# A minibinder's interface with a Eubacteriales C_GCAxxG_C_C family protein

The starting design is a 93-residue minibinder that lays its first two helices against a C_GCAxxG_C_C family protein from Eubacteriales. All structures and binding effects described here are computed, not measured.

Target sequence: MASMEMAYKMYLAGFSCGQIVATCCSEVCNFDEKIGRAALGGFGGGMHQGENCSAVIGAVVSLGLYCNHSEYNDQVAKEKIKEMTLEFTKRFKNEYGSLTCRELMTGDLHRCGGFIDFAEKTVKELVEADKAKP

Starting design: GPDGFLEFFLEKAETAEDKAQLIFNFLQDHGSHLNLKDEDLEKVLSEIGDFDKAVAFFEREAEYFKNRYPLSYKNSKILLRIAKKLKKEQEAQ

In silico complex, binder last:
């Protein structure tokens, strides 16, 4: 798959899972991939604390940029990003059992790759479903 | 058990040097929050196969980071120690 070939090249180059997810989602979410990557630079390894998985954060940032809650008093955008975030995290937890990097990675060094693919596909599904709403 | 992330990346890597780089990048992201034991690192480093190249790679990395980036230096040294262990074990066979 073309996006996983890019994920390989990006991980080899030193990007975190979250930076990769945001790059893969930048076109469908309509933002500059370099700005998205830079914004996520500190989230690797769950902020290096094992906290929220950077793939989850990269997905949520991408959804946030899609929803664009950036204007004062924009309750529509605020509600939209809340709903999309809740649905994304629900699907991710259902698939992997946790949102935290430490729990996802404990005792198994090999678990990150599926997270990138799943996160990218889920963001794209949620955005396409939103665009299809009357 | 098997995992999709490093297994996928290590299977795609064509050189020992790329495999070493991928493992280093993983440790850079996760080394400060995981309680990684030598056996965890040995399992992953075994995938490189060419332990002479692995040792050379991590020696260059450690020298590059020495006196500049102490956390990266520490990670390079950990991986170098394990790579040397694997090399010795291979030579004893």
């Amino acid at each position: 798959m073309a996006s996983m070939e890019m994920a390989y090249k990006m991980y080899l180059a030193g990007f975190s899972c979250g930076q990769i997810v945001a790059t893969c989602c930048s076109e469908v979410c309509n933002f500059d991939e370099k700005i998205g990557r830079a914004a996520l630079g500190g989230f690797g390894g769950g902020m290096h604390q094992g906290e929220n998985c950077s793939a989850v954060i990269g997905a949520v940032v991408s959804l946030g940029l899609y929803c664009n809650h950036s204007e004062y008093n924009d309750q529509v955008a605020k509600e939209k990003i809340k709903e999309m975030t809740l649905e994304f995290t629900k699907r991710f937890k259902n698939e992997y059992g946790s949102l935290t990097c430490r729990e996802l990675m404990t005792g198994d060094l090999h678990r990150c790759g599926g997270f990138i693919d799943f996160a990218e596909k889920t963001v794209k599904e949620l955005v396409e479903a939103d665009k299809a709403k009357p | 058990g098997p995992d999709g992330f490093l297994e996928f990346f290590l299977e795609k890597a064509e050189t020992a040097e790329d495999k070493a780089q991928l493992i280093f990048n993983f440790l850079q992201d996760h080394g400060s929050h995981l309680n990684l034991k030598d056996e965890d690192l040995e399992k992953v480093l075994s995938e490189i196969g060419d332990f002479d190249k692995a040792v050379a790679f991590f020696e260059r990395e450690a020298e590059y980071f020495k006196n500049r980036y102490p956390l990266s230096y520490k990670n390079s040294k950990i991986l170098l120690r394990i790579a040397k262990k694997l090399k010795k074990e291979q030579e004893a066979q």

Binder F9 and L22 meet the target helix bearing Y8, Y11 and L12, while binder K12 forms a salt bridge with target E5. Binder F5 sits among target Y11, C17 and C112. Beyond the second helix, binder H33 rests against the target loop around Q49.

Each trial modifies the reference, the best design so far, and is compared with it. Residues belong to the binder unless assigned to the target.

## The paired helices and target Y8 and Y11

Trial 1, L22Y+Q28I, is predicted to be strongly deleterious. Y22 adds a hydrogen bond to the backbone of target Y8, but the K12 salt bridge disappears and F5 leaves target Y11. Since position 28 remains peripheral, the likelier cause is the bulky tyrosine disturbing its neighbours.

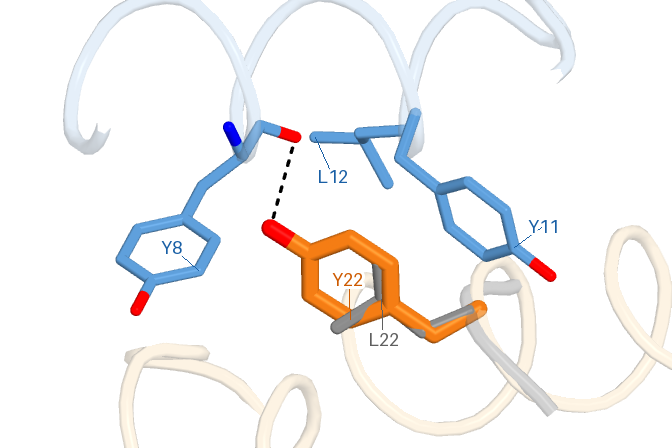
L22Y beside target Y8, Y11 and L12, with the old side chain gray, the new orange and target residues blue. Dashes in these pictures mark polar contacts in a single prediction; the description keeps to bonds found in a majority of the models.

In trial 2, D3E+F5A is expected to reduce affinity. Position 3 has little contact to lose, whereas alanine gives up the ring's broad packing and the backbone hydrogen bond to target H110, meeting only target M105. Lost hydrophobic burial probably explains the decline.

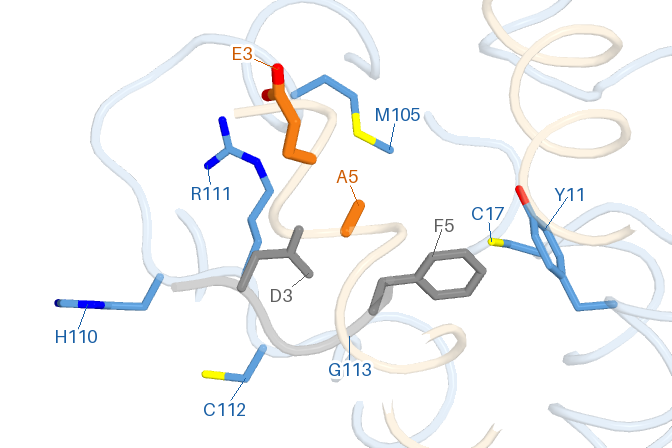
D3E+F5A with target Y11, C17, M105 and H110.

F9Y+L22F, in trial 3, is predicted to destabilize the complex greatly. Y9 loses target A7, while F22 keeps leucine's partners. Both side chains grow and may crowd the same target helix.

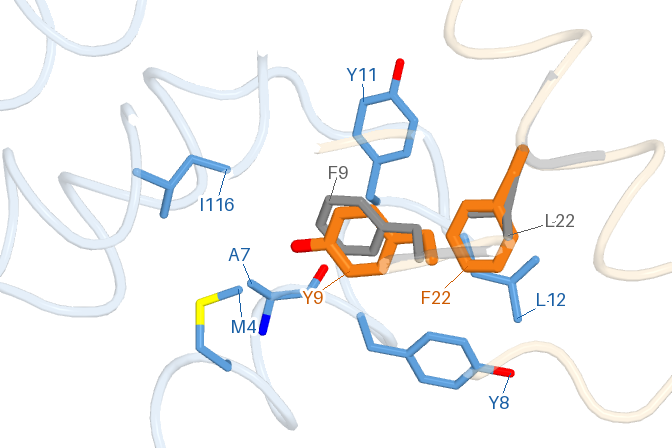
F9Y+L22F against target A7, Y8, Y11 and L12.

For F8D+K43R in trial 4, the predicted effect is positive. D8 only grazes target M4, which F9 now reaches, and position 43 exchanges a faint contact with target H110 for one with target G107. Removing a peripheral ring may let F9 settle, although neither replacement is isolated. Both enter the reference.

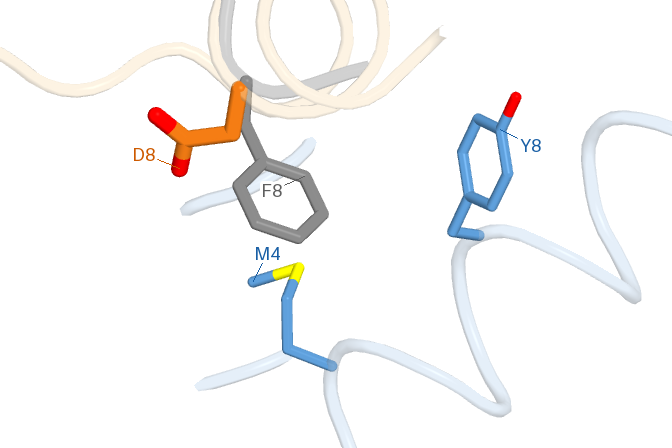
F8D near target M4 and Y8.

## The first helix and its flanking surfaces

Trial 5, F9E+L10M, is expected to reduce affinity sharply. Glutamate loses the ring's contacts with target M4 and A7 and merely skims target Y8 and Y11; the K12 salt bridge also breaks. Position 10 makes no lasting contact, which points to a charge poorly suited to this hydrophobic patch.

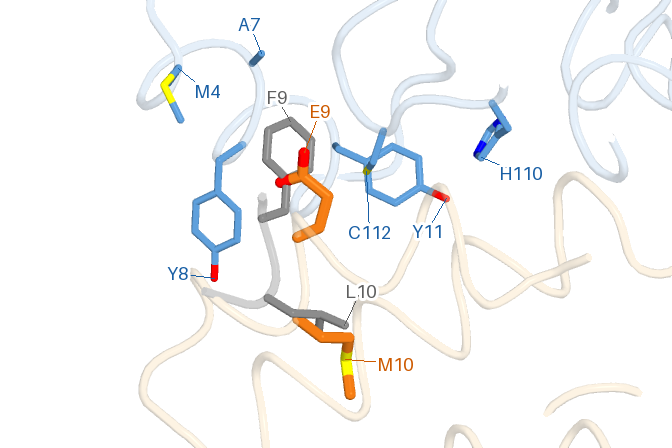
F9E+L10M with target M4, A7, Y8 and Y11.

G4K+F5P is predicted to be highly deleterious in trial 6. Both positions disengage, losing the backbone bond to target H110 and the packing around target Y11 and C112. Proline lacks both an aromatic ring and an amide hydrogen, so it may support this helix end poorly.

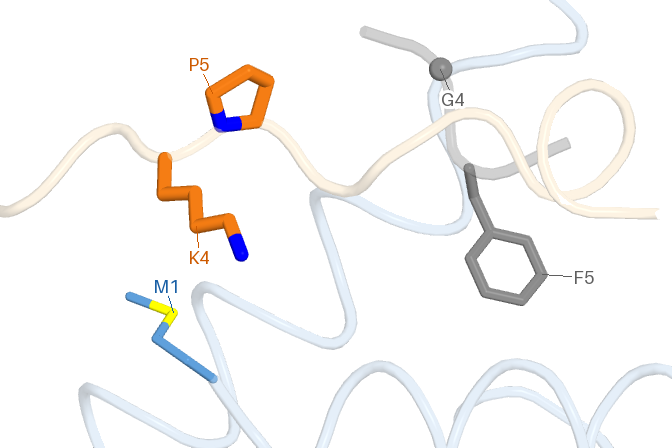
G4K+F5P with target M1, the old binder overlaid on the new pose.

In trial 7, G4S+L6I is predicted to destabilize the complex. Serine still bonds to the backbone of target H110, and isoleucine retains target L109. K12 loses some packing against target E5, but the contacts offer no clear explanation.

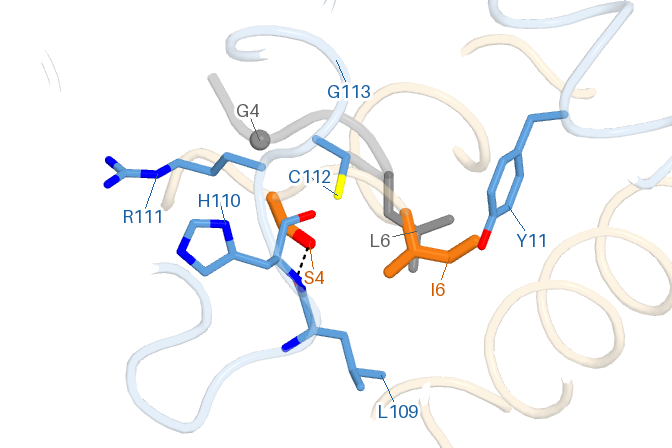
G4S+L6I beside target L109 and H110.

The predicted effect of F9H+Q21M, trial 8, is strongly negative. M21 keeps target L12, but H9 loses target M4 and A7, and K12 separates from target E5. The smaller, more polar ring seems a poor substitute for phenylalanine.

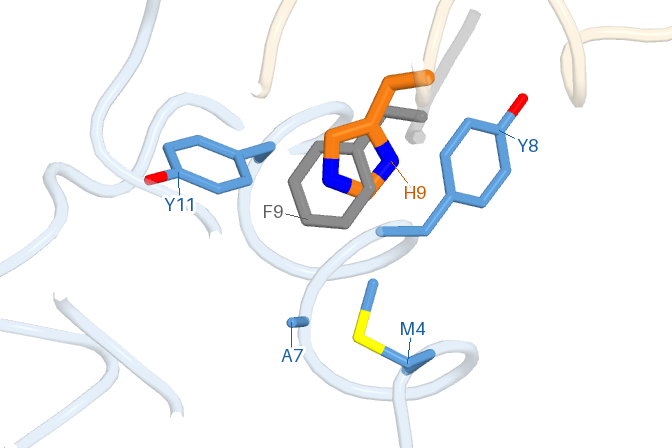
F9H facing target M4, A7, Y8 and Y11.

## The second helix and the adjoining loop

Trial 9, D18A+L22F, is expected to reduce affinity substantially. A18 nearly loses target L12, F22 loses target Y8, and F9 withdraws from target M4 and A7. A ring at position 22 may wedge the helices apart, though shortening residue 18 could contribute.

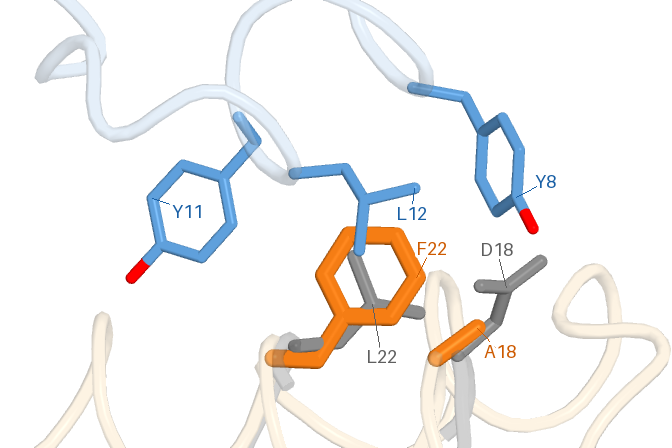
D18A+L22F with target Y8, Y11 and L12.

In trial 10, F9E+F26M is predicted to destabilize the complex severely. E9 retains only target Y8. M26 keeps target L109 but loses target M105 and Y11, including its backbone's hydrogen bond to the tyrosine. Removing both rings plausibly leaves target Y11 poorly covered.

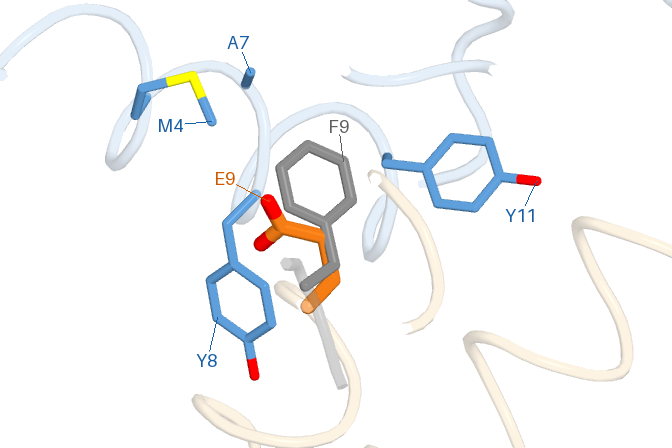
F9E beside target M4, A7, Y8 and Y11.

D18I+D29N, trial 11, has a large negative predicted effect. Isoleucine maintains contact with target L12, but the backbones of residues 29 and 26 lose their hydrogen bonds to target H48 and Y11, respectively. This suggests a subtle reseating of the second helix, for which either replacement could be responsible.

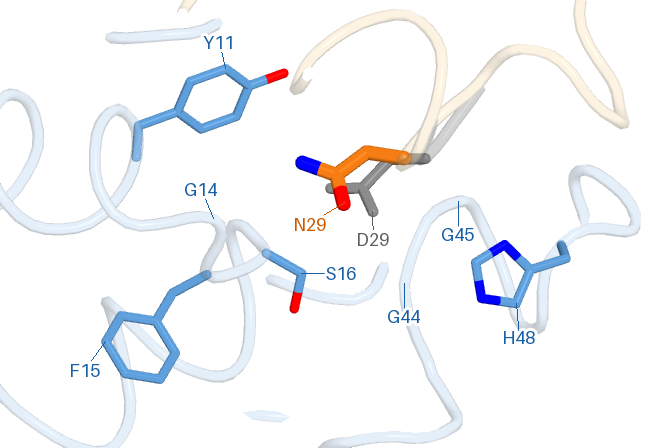
D29N among target Y11, S16, G44 and H48.

Trial 12, G4R+H33F, is expected to enhance affinity. F33 keeps histidine's partners and adds target R102. R4 loses the backbone bond to target H110 and lies near the like charge of target R111, yet E7 gains a salt bridge with that target arginine and L6 reaches target Y11. The benefit could arise at either site, and both replacements join the reference.

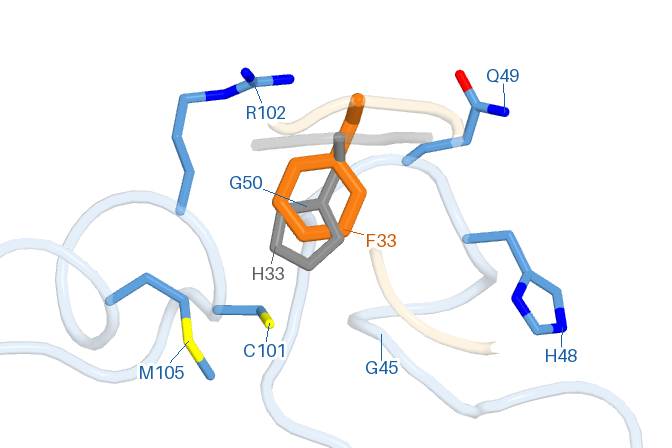
H33F with target H48, Q49, C101 and R102.

A13L+L22M is predicted to be strongly deleterious in trial 13. L13 stays against target Y8, but M22 loses it, and F5 leaves target Y11 and C17. Flexible methionine may fit less well than branched leucine, although the added bulk at position 13 could also matter.

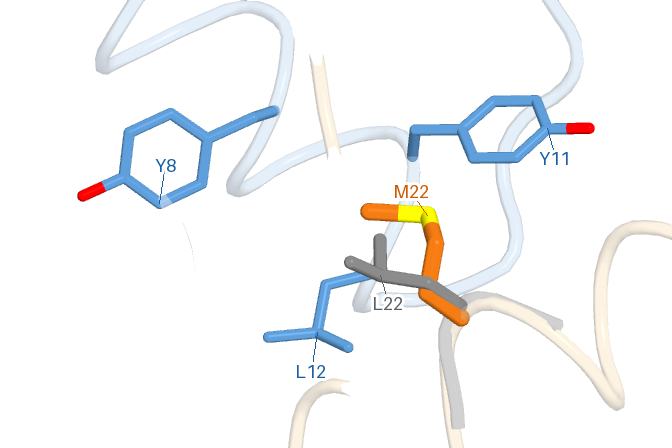
L22M against target Y8, Y11 and L12.

## The amino-terminal region and the interface edges

In trial 14, R4K+F5P is expected to reduce affinity. K4 only brushes target H110 and R111. Proline preserves the backbone bond to target C112 and contact with target M105, but no longer reaches target Y11, C17 or F115. As with alanine, the missing ring is the probable cost.

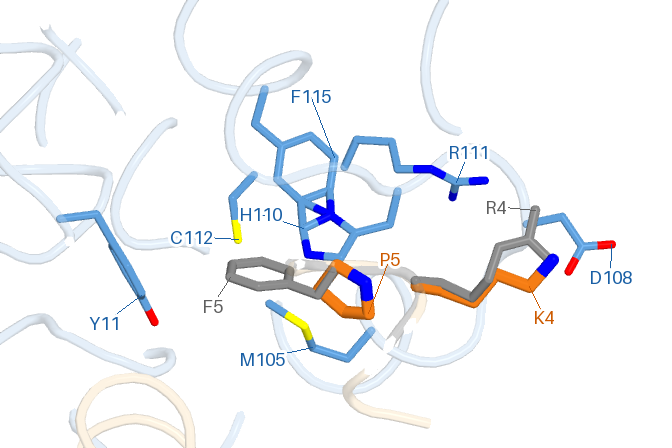
R4K+F5P near target Y11, M105, R111 and C112.

Trial 15, K12R+F33H, is predicted to be neutral, and the reference stands. R12 reproduces lysine's contacts, including the salt bridge, while H33 loses target R102. Unless the replacements offset each other, phenylalanine at position 33 is unlikely to account alone for the gain in trial 12.

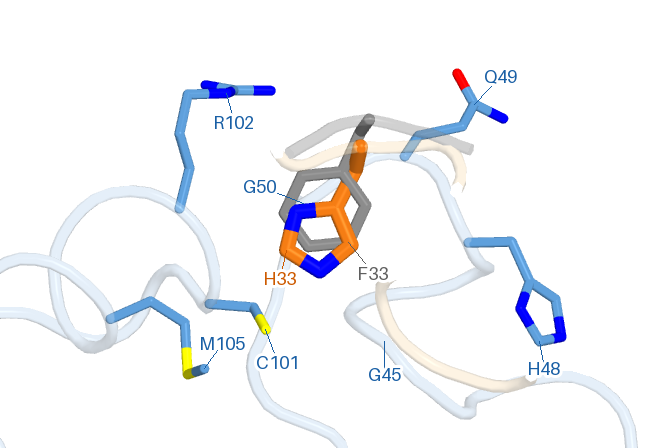
F33H beside target H48, Q49, C101 and R102.

For R4H+F9Y in trial 16, the predicted effect is negative. Histidine removes the like-charge pairing with target R111, but E7 loses packing there and Y9 loses target C112. Together with trial 3, this suggests that position 9 accommodates a hydroxyl poorly.

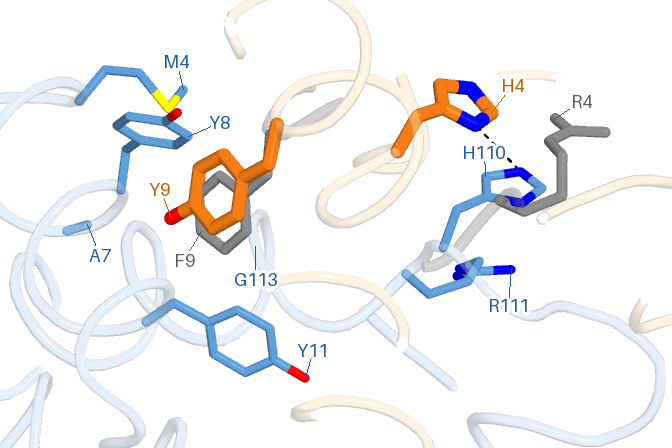
R4H+F9Y with target M4, Y8, Y11 and H110.

R4K+L22A, trial 17, is predicted to destabilize the complex markedly. Lysine keeps a positive charge near target R111, whereas alanine loses target Y8 and L12, retaining only target Y11. The short side chain probably leaves a gap that leucine fills.

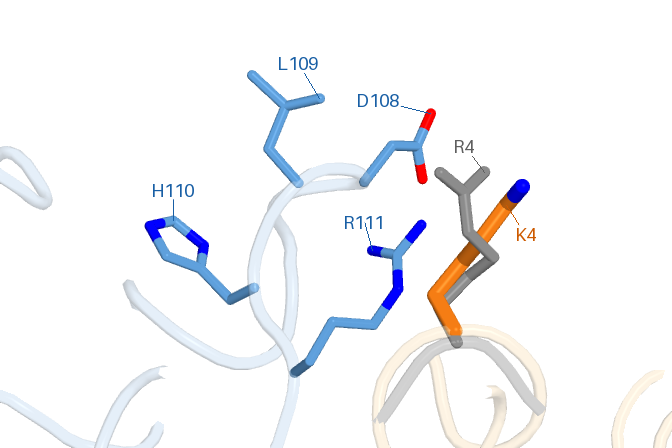
R4K near target D108, L109, H110 and R111.

In trial 18, R4E+F9R is expected to reduce affinity greatly. The binder shifts: E4 hydrogen-bonds to target Y11, F5 loses target Y11 and C17, and R9 keeps only target Y11. Positive charge appears to suit position 9 no better than negative charge, though the reversal at position 4 may share responsibility.

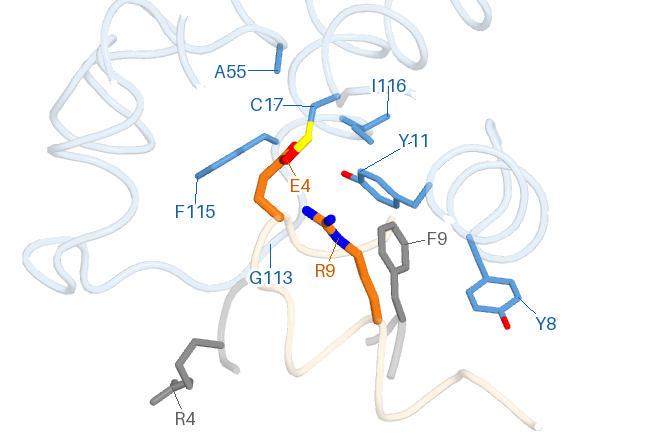
R4E+F9R among target Y8, Y11, C17 and F115.

Trial 19, D8F+K12R, is predicted to be highly deleterious. F8 contacts target M4, as aspartate does, while R12 loses that residue but keeps its salt bridge. F5 loses its packing and backbone bond with target C112. Given trials 4 and 15, the restored ring at position 8 is the likelier cause, although it is not tested alone.

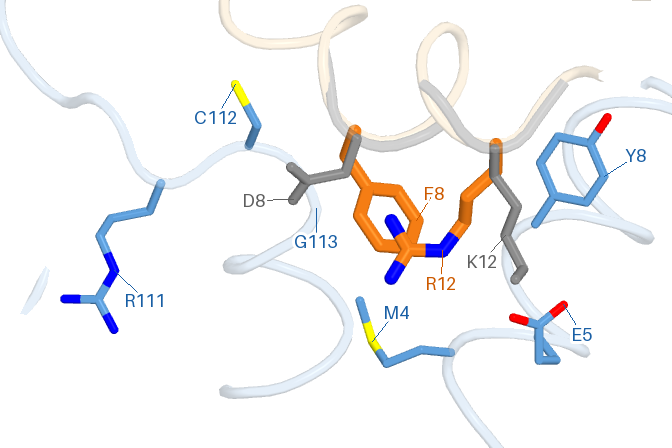
D8F+K12R with target M4, E5, Y8 and C112.

## The interface as a whole

The best design overall comes from trial 12. It carries G4R+F8D+H33F+K43R, has a confidently modelled interface, and is predicted to bind better than the start.

Final design: GPDRFLEDFLEKAETAEDKAQLIFNFLQDHGSFLNLKDEDLERVLSEIGDFDKAVAFFEREAEYFKNRYPLSYKNSKILLRIAKKLKKEQEAQ

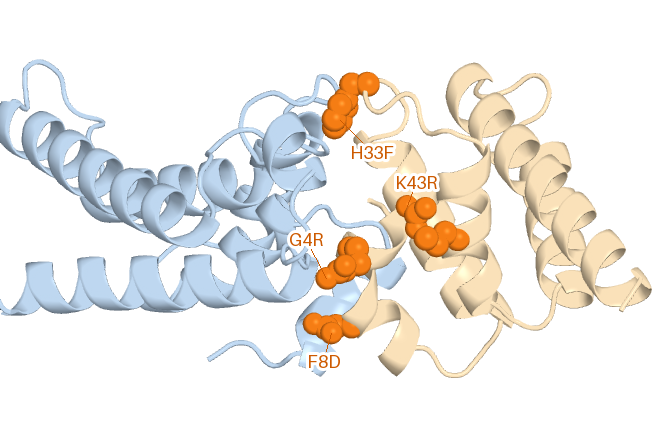
The final complex, with the target pale blue, the binder pale orange and side chains differing from the start as orange spheres.

Because replacements come in pairs, preferences at single positions remain inferences. The predictions favor a closely fitted hydrophobic core around target Y11: phenylalanine at positions 5 and 9 and leucine at 22, probably supported by F26. Around it, they favor a positive residue at 12 facing target E5, aspartate over phenylalanine at 8, and retention of D18 and D29. Either histidine or phenylalanine appears acceptable at 33, while the separate value of R4 and R43 is unresolved.

The predictions argue against removing the ring at position 5, adding polarity or charge at 9, and enlarging, shortening or unbranching the side chain at 22. Against this target, they favor preserving the core's shape and seeking gains at its edges.